This page covers a nanobody against gamma-glutamylcyclotransferase from *Persicimonas caeni*.

Target sequence: MTVRTEQMTRLFVYGTLRPSESRWPAIEEFVARAEPAKLEGFRMHALPEGYPAIEPGQGEVIGTLLHLEPALVVAALAKADQIEGYIEGSPDSLYERVVVDVGGADAYTYVYHPNRRDHLHTRGRLIESGDWLNRG

Starting nanobody: EVQLVESGGGVVQPGGSLRLSCAASGSLFRITLAAWYRQAPGKQRELVALITKSGIISSADSVKGRFTISRVNAKDTVYLQMNSLRPEDTALYYCYMRTFDGIRAFEYWGQGTLVTVSS

In silico complex, binder last:
């Protein structure tokens, strides 16, 4: 079976872009539906800058799976990329937008850029719950 | 209880113009997106154009350059200006609005206004 390129409309958010969080107003207009979700195989740290970051590792991340309005996906990702500091191909990006499996479905999410892992490991605090909204 | 009411439909010759209007019968809280959809006989409903709260617009390729969606600030009124109409634009046109209260999305549909383009 040949996999055809289809527009990805799913975005997993776990921090400031979650509904009711500080950056939600910037993307809310692009969202058709939102549901609770978990991302396996990642762990979360709280950064002193006041936001979370995730990287591959043992654990699960609690978040929200956003289903973006199909006609607005390009605009939605452009806005989210701006917020997350992702510039395609740039080693200076703050986060990298990647495709992950969320409950059996592919979704975009933002992981901390690998070039910044020293900052994450020296200045970050592991969030044992995996949930930004329950960060102790 | 809130109803979307479309108006402006009718019969027009090819090349003509129509302006569709849609208003909510009451106040809708936190409209994040408004749109027009259409459905021709025997076909699935399709998006014609949408406009977000911040004014971002998307239109179907089949209507780009001919149809313009707009909204009136401070009112829950949405318009579709349809120019250079073609027989294939014949359809029932539906107004759509979506609200989001930060947790749940609510969808509102009008009953439709008929546009017939015939020579």
């Amino acid at each position: 079976m040949t996999v055809r390129t289809e527009q990805m409309t799913r975005l997993f958010v776990y921090g400031t872009l979650r509904p009711s969080e500080s950056r939600w107003p910037a993307i809310e207009e692009f969202v058709a539906r939102a549901e609770p979700a978990k991302l396996e195989g990642f762990r979360m740290h709280a950064l002193p800058e006041g936001y979370p970051a995730i990287e591959p590792g043992q654990g699960e991340v609690i978040g929200t799976l956003l289903h973006l309005e199909p006609a607005l996906v390009v605009a939605a990702l452009a806005k989210a990329d701006q917020i997350e500091g992702y510039i395609e191909g740039s080693p200076d990006s703050l986060y990298e937008r990647v495709v992950v499996d969320v409950g059996g479905a592919d979704a975009y999410t933002y992981v901390y850029h690998p070039n910044r892992r020293d900052h994450l490991h020296t200045r970050g605090r592991l969030i044992e719950s995996g949930d930004w909204l329950n960060r102790g | 209880e809130v109803q979307l009411v479309e108006s402006g439909g009718g019969v027009v010759q090819p090349g003509g113009s129509l302006r569709l209007s849609c208003a909510a019968s009451g106040s809708l809280f936190r409209i994040t997106l408004a749109a027009w959809y259409r459905q021709a006989p025997g076909k699935q409903r399709e998006l014609v154009a949408l406009i977000t709260k911040s004014g971002i617009i998307s239109s179907a390729d089949s209507v780009k350059g001919r149809f313009t969606i707009s909204r009136v600030n401070a009112k829950d009124t949405v318009y579709l200006q349809m120019n250079s109409l073609r027989p294939e634009d014949t359809a029932l046109y539906y107004c759509y609005m979506r609200t989001f209260d930060g947790i749940r999305a609510f969808e509102y549909w009008g009953q439709g206004t008929l546009v017939t383009v015939s020579s």

Residues are numbered sequentially along each chain as shown. All structures and binding outcomes here came from computational prediction, not from laboratory measurement.

## Step 1: R98P + F100Y

The starting design was the first baseline. Both edits fell in CDR3. R98 lay against the target's A32 and formed a salt bridge with its E69, while F100 rested on the target's W24. R98P replaced a long, charged side chain with a compact, rigid one; F100Y kept the aromatic ring and added a hydroxyl.

The pair was computed to be strongly unfavorable, and the baseline stayed as it was. The model did not settle on a reliable placement for either new residue. Proline cannot form the salt bridge to E69, which may have contributed, but the two edits were not separated here.

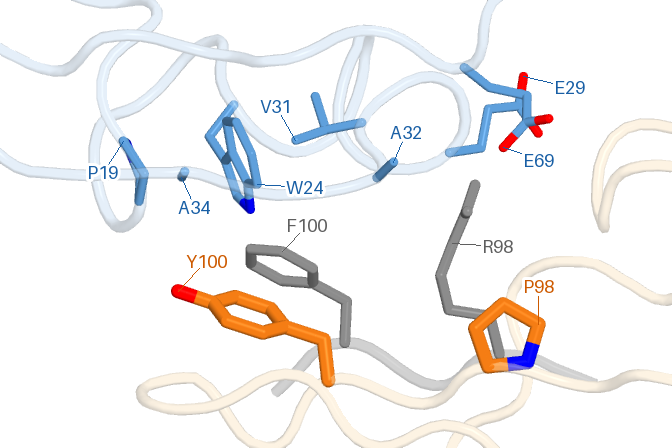
F100Y and R98P laid onto the earlier design's pose, near target residues W24, V31, A32 and E69; old side chains are gray, new ones orange and target residues blue. Each close-up shows one of several predicted models, with close polar atoms joined by dashes; the text follows the consensus of the predictions, so the two can differ.

## Step 2: L33F + L50I

L33, in CDR1, only grazed the target's E29, E69 and L72. L50, in CDR2, sat firmly against E69 and L72. L33F brought in a larger aromatic side chain, and L50I swapped one aliphatic shape for another of the same size.

This combination came out behind in the prediction, so neither edit was carried forward. F33 now rested on E69, and I50 kept both of the old leucine's contacts. The contacts therefore do not explain the loss. A bulkier ring may have fitted poorly in this spot, but that is a guess.

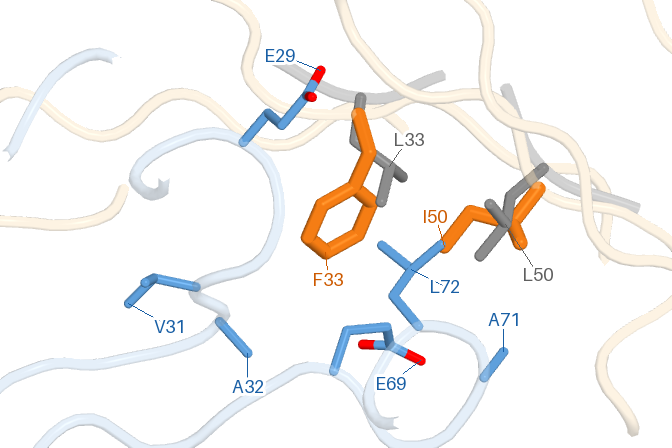
L50I and L33F, with target residues E29, E69, A71 and L72.

## Step 3: F100D + G102M

F100 still rested on the target's W24. G102, also in CDR3, made only slight contact with P19, S20 and W24. F100D exchanged an aromatic ring for a small acid, and G102M added a long, flexible, nonpolar side chain.

The model predicted that these edits would strongly destabilize the complex, and the baseline was kept. D100 lost the contact with W24 and ended up near the target's E28, which carries the same negative charge. M102 did little more than brush S20, and L50 no longer rested on E69. Repulsion between the two acids is a likely part of the cause, though G102M cannot be cleared.

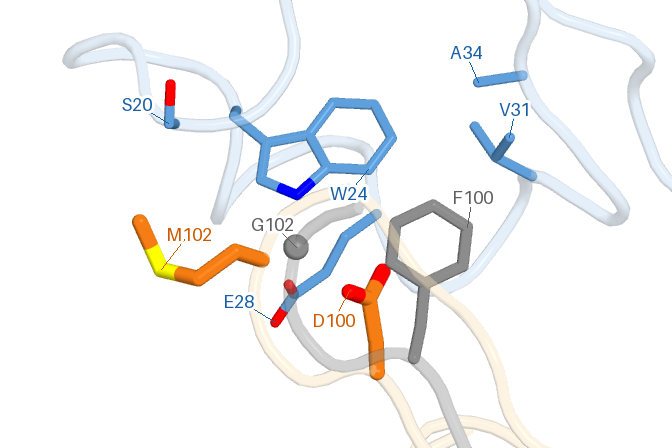
F100D and G102M, with target residues S20, W24, E28 and V31.

## Step 4: L50I + S58A + F100Y

Two of these edits had appeared before in other company. L50 touched E69 and L72, and F100 touched W24. The third, S58 in CDR2, used its side chain to hydrogen-bond to the backbone of the target's A71; S58A removed that hydroxyl.

Together the three were predicted to stabilize the complex, and all were carried into the new baseline. I50 kept L72 but lost E69. A58 gave up the hydrogen bond and rested against A71 instead. Y100 lay on W24 and V31, and its side chain hydrogen-bonded to the backbone of V31, A32 and R33. The added hydrogen bonds may have helped, but the gain belonged to the set until the edits could be separated.

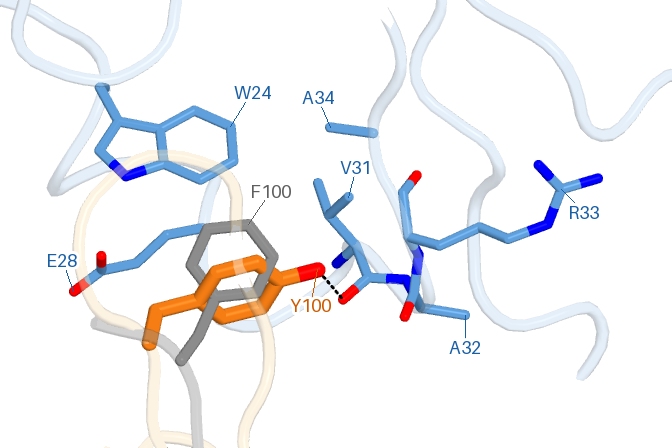
F100Y, with target residues W24, V31, A32 and R33.

## Step 5: I50L + Y100F

This step reversed two of the three edits just adopted. In the baseline, I50 touched only L72, while Y100 had its contacts with W24 and V31 and its hydrogen bonds to the backbone of V31, A32 and R33.

The reversal came out ahead in the prediction and became the new baseline, which differed from the starting design only by S58A. L50 again covered both E69 and L72. F100 lost the hydrogen bonds but lay against W24, V31 and R33, and I103 now reached T64. Restored nonpolar contact may have outweighed the lost hydrogen bonds.

Since this design also outranked the start, S58A was favorable by itself in the prediction, despite costing a hydrogen bond. A small nonpolar side chain may simply suit the surroundings of A71 and L72.

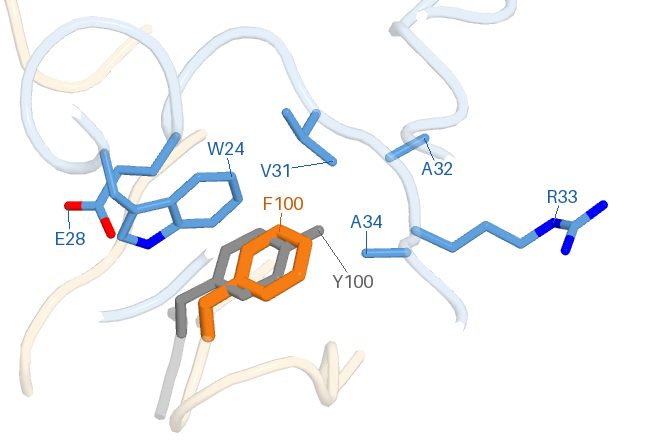
Y100F, with target residues W24, V31, A32 and R33.

## Step 6: S59D + R98Q

S59, in CDR2, had no lasting contact with the target. R98 had a central role: its side chain hydrogen-bonded to the backbone of V31, lay against A32 and formed a salt bridge with E69. R98Q kept a polar side chain but removed the positive charge, while S59D added a negative one.

The pair was computed to be strongly unfavorable, and the baseline did not change. Neither new side chain could be placed with confidence. Glutamine cannot replace a salt bridge, which probably mattered, although the contribution of S59D is unknown.

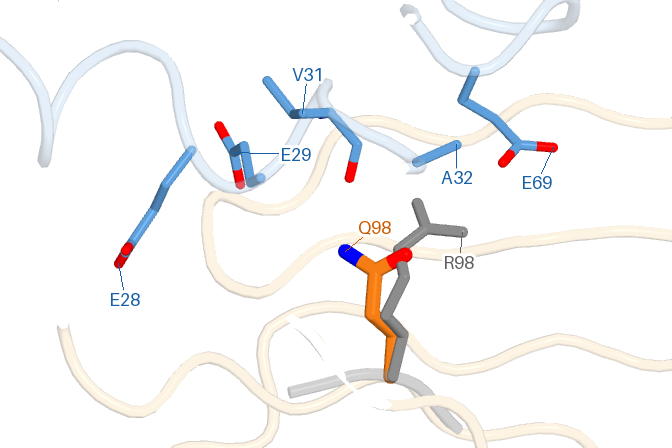
R98Q laid onto the earlier design's pose, with target residues V31, A32 and E69.

## Step 7: S54K + S59R + R98Y

S54, in CDR2, hydrogen-bonded to the target's E29 through both its backbone and its side chain. S59 again touched nothing steadily, and R98 held V31, A32 and E69 as before. Two edits added positive charge, and the third replaced the arginine with an aromatic residue.

A large destabilization was predicted, and all three edits were dropped. The model gave no dependable position for any of them. Tyrosine has no positive charge to pair with E69, a plausible contributor among three simultaneous changes.

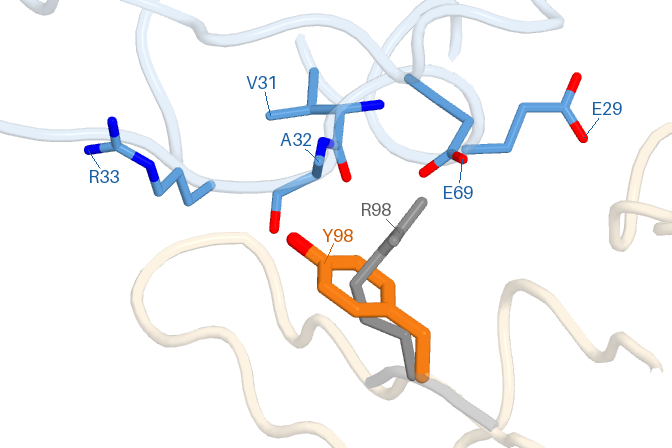
R98Y laid onto the earlier design's pose, with target residues V31, A32 and E69.

## Step 8: S54R + A58G + A105P

S54 made its paired hydrogen bonds to E29. A58 only skimmed A71 and L72, and A105, in CDR3, just reached A32. The edits introduced a long positive side chain, removed a methyl group and placed a proline in the loop.

The set came out far behind in the prediction, leaving the baseline in place. Yet R54 formed a salt bridge with E29, kept the backbone hydrogen bond and reached the backbone of P25, and P105 lay against A32 and R33. Against those gains, T32 lost its contact with E29, and I103 lost A34 and E35. Proline may have disturbed the CDR3 loop, but the contacts do not single out a culprit.

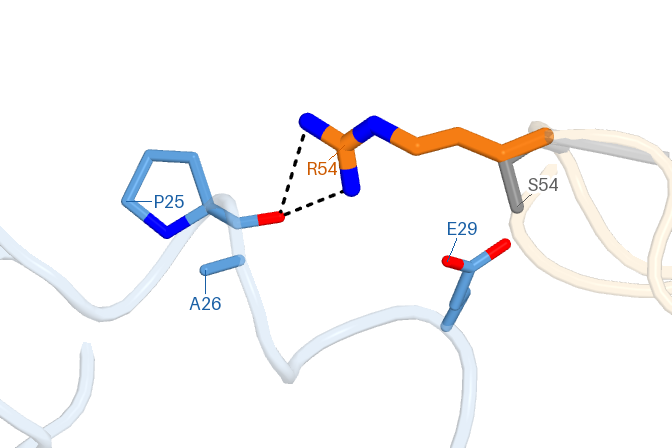
S54R, with target residues P25, A26 and E29.

## Step 9: T32R

T32, in CDR1, lay against the target's E28 and E29. T32R placed a long, positively charged side chain beside those two acids.

Tested alone, the edit was computed to be unfavorable, and T32 was retained. R32 kept both contacts and added a salt bridge with E28, so the contacts do not account for the result. An extra charge pair was evidently not enough to improve the prediction.

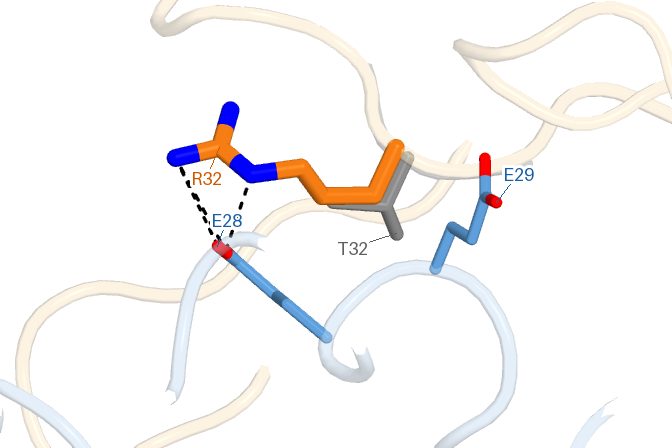
T32R, with target residues E28 and E29.

## Step 10: I31M

I31, in CDR1, had no steady contact with the target. I31M replaced a branched nonpolar side chain with a longer, more flexible one.

This single edit was predicted to stabilize the complex, and it joined S58A in the baseline. M31 did not touch the target either. The one recorded gain was elsewhere, where I103 came to rest on P19. Any benefit would have to be indirect, and its route is unclear.

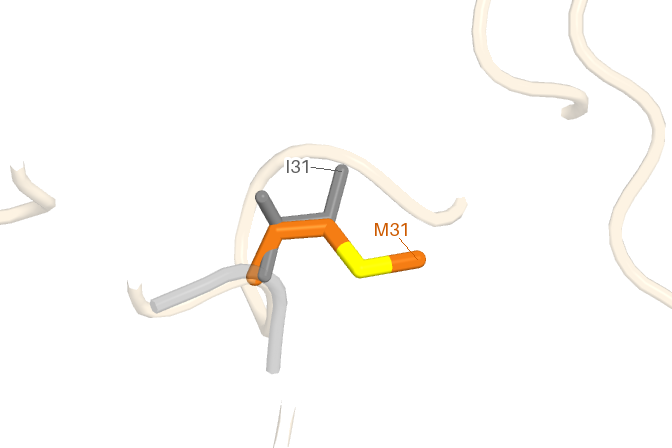
I31M, with no target residue close enough to be drawn.

## Step 11: R98N + G102Y

R98 still joined V31, A32 and E69, and G102 made its light contact with P19, S20 and W24. R98N substituted a shorter, uncharged polar side chain, while G102Y put a large aromatic one where there had been none.

The pair was computed to be strongly unfavorable and was not kept. Neither replacement had a trustworthy modelled position. Asparagine lacks the charge for the E69 salt bridge, and tyrosine may have been too bulky for the glycine's place; the step cannot divide the blame.

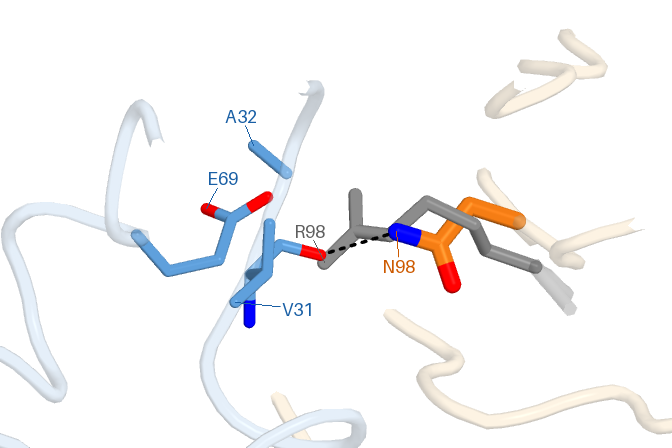
R98N, with target residues V31, A32 and E69.

## Step 12: L50E + G102D

L50 rested on E69 and L72, with G102 lightly touching P19, S20 and W24. Both edits introduced negative charge.

The prediction put this variant far behind, and the baseline held. E50 kept L72 but sat close to E69, an acid facing an acid. D102 gained a hydrogen bond to S20, and L33, A58 and R98 picked up packing contacts. Those additions did not rescue the design. Repulsion at E69 is the simplest explanation, with G102D still a possible contributor.

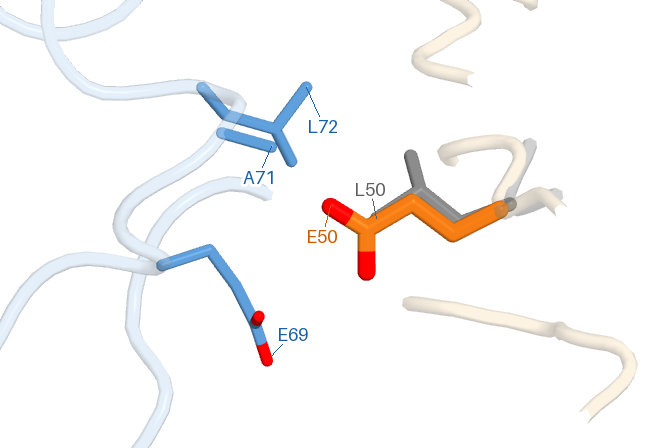
L50E, with target residues E69, A71 and L72.

## Step 13: L50H

The same leucine was edited alone. L50H replaced its aliphatic side chain with a polar ring.

It was predicted to destabilize the complex by a large margin, so L50 stayed. H50 still touched L72 but lost its contact with E69. A polar ring was probably a poor substitute for leucine's nonpolar surface against L72.

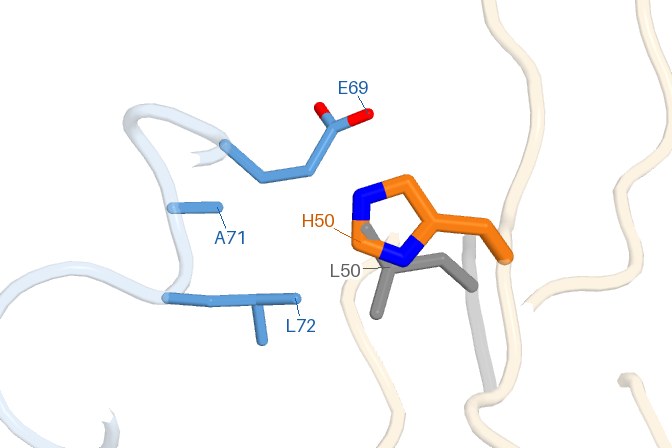
L50H, with target residues E69, A71 and L72.

## Step 14: F100L

F100 now lay against W24, E28, V31 and R33. F100L kept the side chain nonpolar but removed the aromatic ring.

The edit came out behind in the prediction, and F100 was kept. L100 held on to E28 and V31 but lost W24 and R33. I103 also lost E35 and T64, while L33 gained contact with E69. The smaller side chain likely left the area around W24 less well covered.

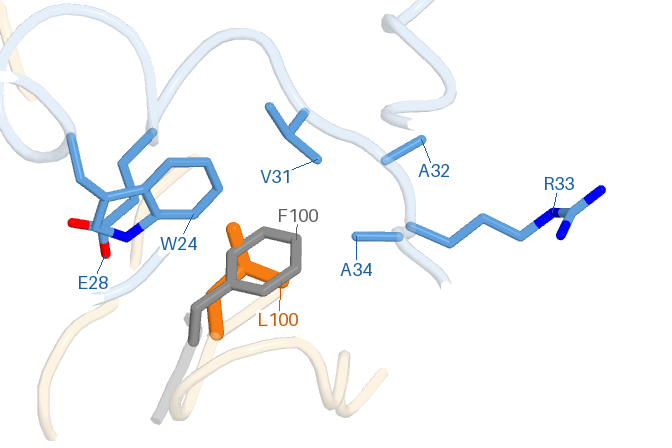
F100L, with target residues W24, E28, V31 and R33.

## Step 15: L50F + R98E

L50 covered E69 and L72; R98 bonded to the backbone of V31, touched A32 and paired with E69. L50F enlarged the nonpolar side chain, and R98E reversed the charge.

Together they were computed to be strongly unfavorable, and the baseline was unchanged. Neither new residue was placed reliably. An acid at 98 would be expected to repel E69 rather than pair with it, though L50F may also have done harm.

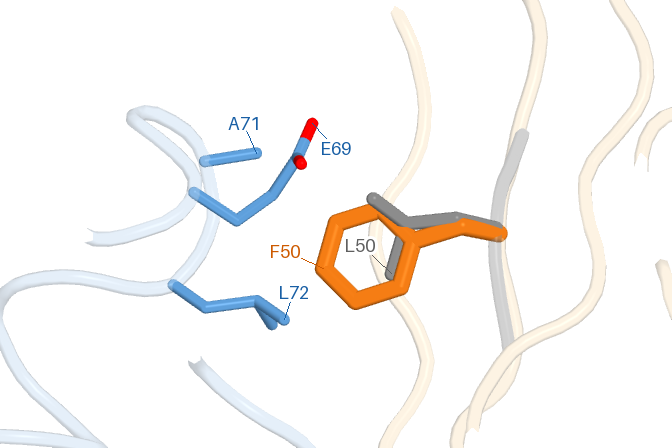
L50F laid onto the earlier design's pose, with target residues E69, A71 and L72.

## The best design

The best design was the baseline set at step 10: the starting nanobody with I31M + S58A. It was predicted to be far better than the start.

Final nanobody: EVQLVESGGGVVQPGGSLRLSCAASGSLFRMTLAAWYRQAPGKQRELVALITKSGIIASADSVKGRFTISRVNAKDTVYLQMNSLRPEDTALYYCYMRTFDGIRAFEYWGQGTLVTVSS

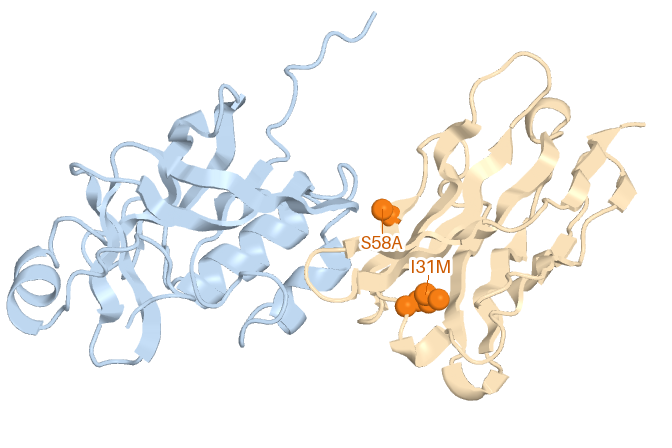
The whole final complex, with the target in pale blue, the binder in pale orange and the side chains that differ from the start as orange spheres.

## What this target wants from a binder

The predictions favor a nonpolar, aromatic side chain at 100, against the target's W24 and V31. Leucine alone did worse there, and aspartate did much worse alongside another edit. Tyrosine remains a workable but less certain choice.

At 50, they favor leucine against E69 and L72. Histidine alone was much worse, and glutamate, phenylalanine and isoleucine never improved on leucine in the steps that introduced them, except when isoleucine arrived with S58A.

At 98, arginine is the best-supported choice, since it pairs with E69 and also holds V31 and A32. All five replacements fared much worse, though always with a partner edit.

T32, K53 and S54 surround the acidic E28 and E29. Extra positive charge there is not automatically useful: T32R lost ground despite its new salt bridge, as did the sets containing S54K or S54R. Small alanine is favored at 58, and methionine at 31, for reasons the contacts do not show. I103, never edited, adds nonpolar contact around P19, A34, P36 and T64.

Above all, avoid acids facing E28 or E69, and be wary of filling G102's place. Every edit there was part of a much worse pair.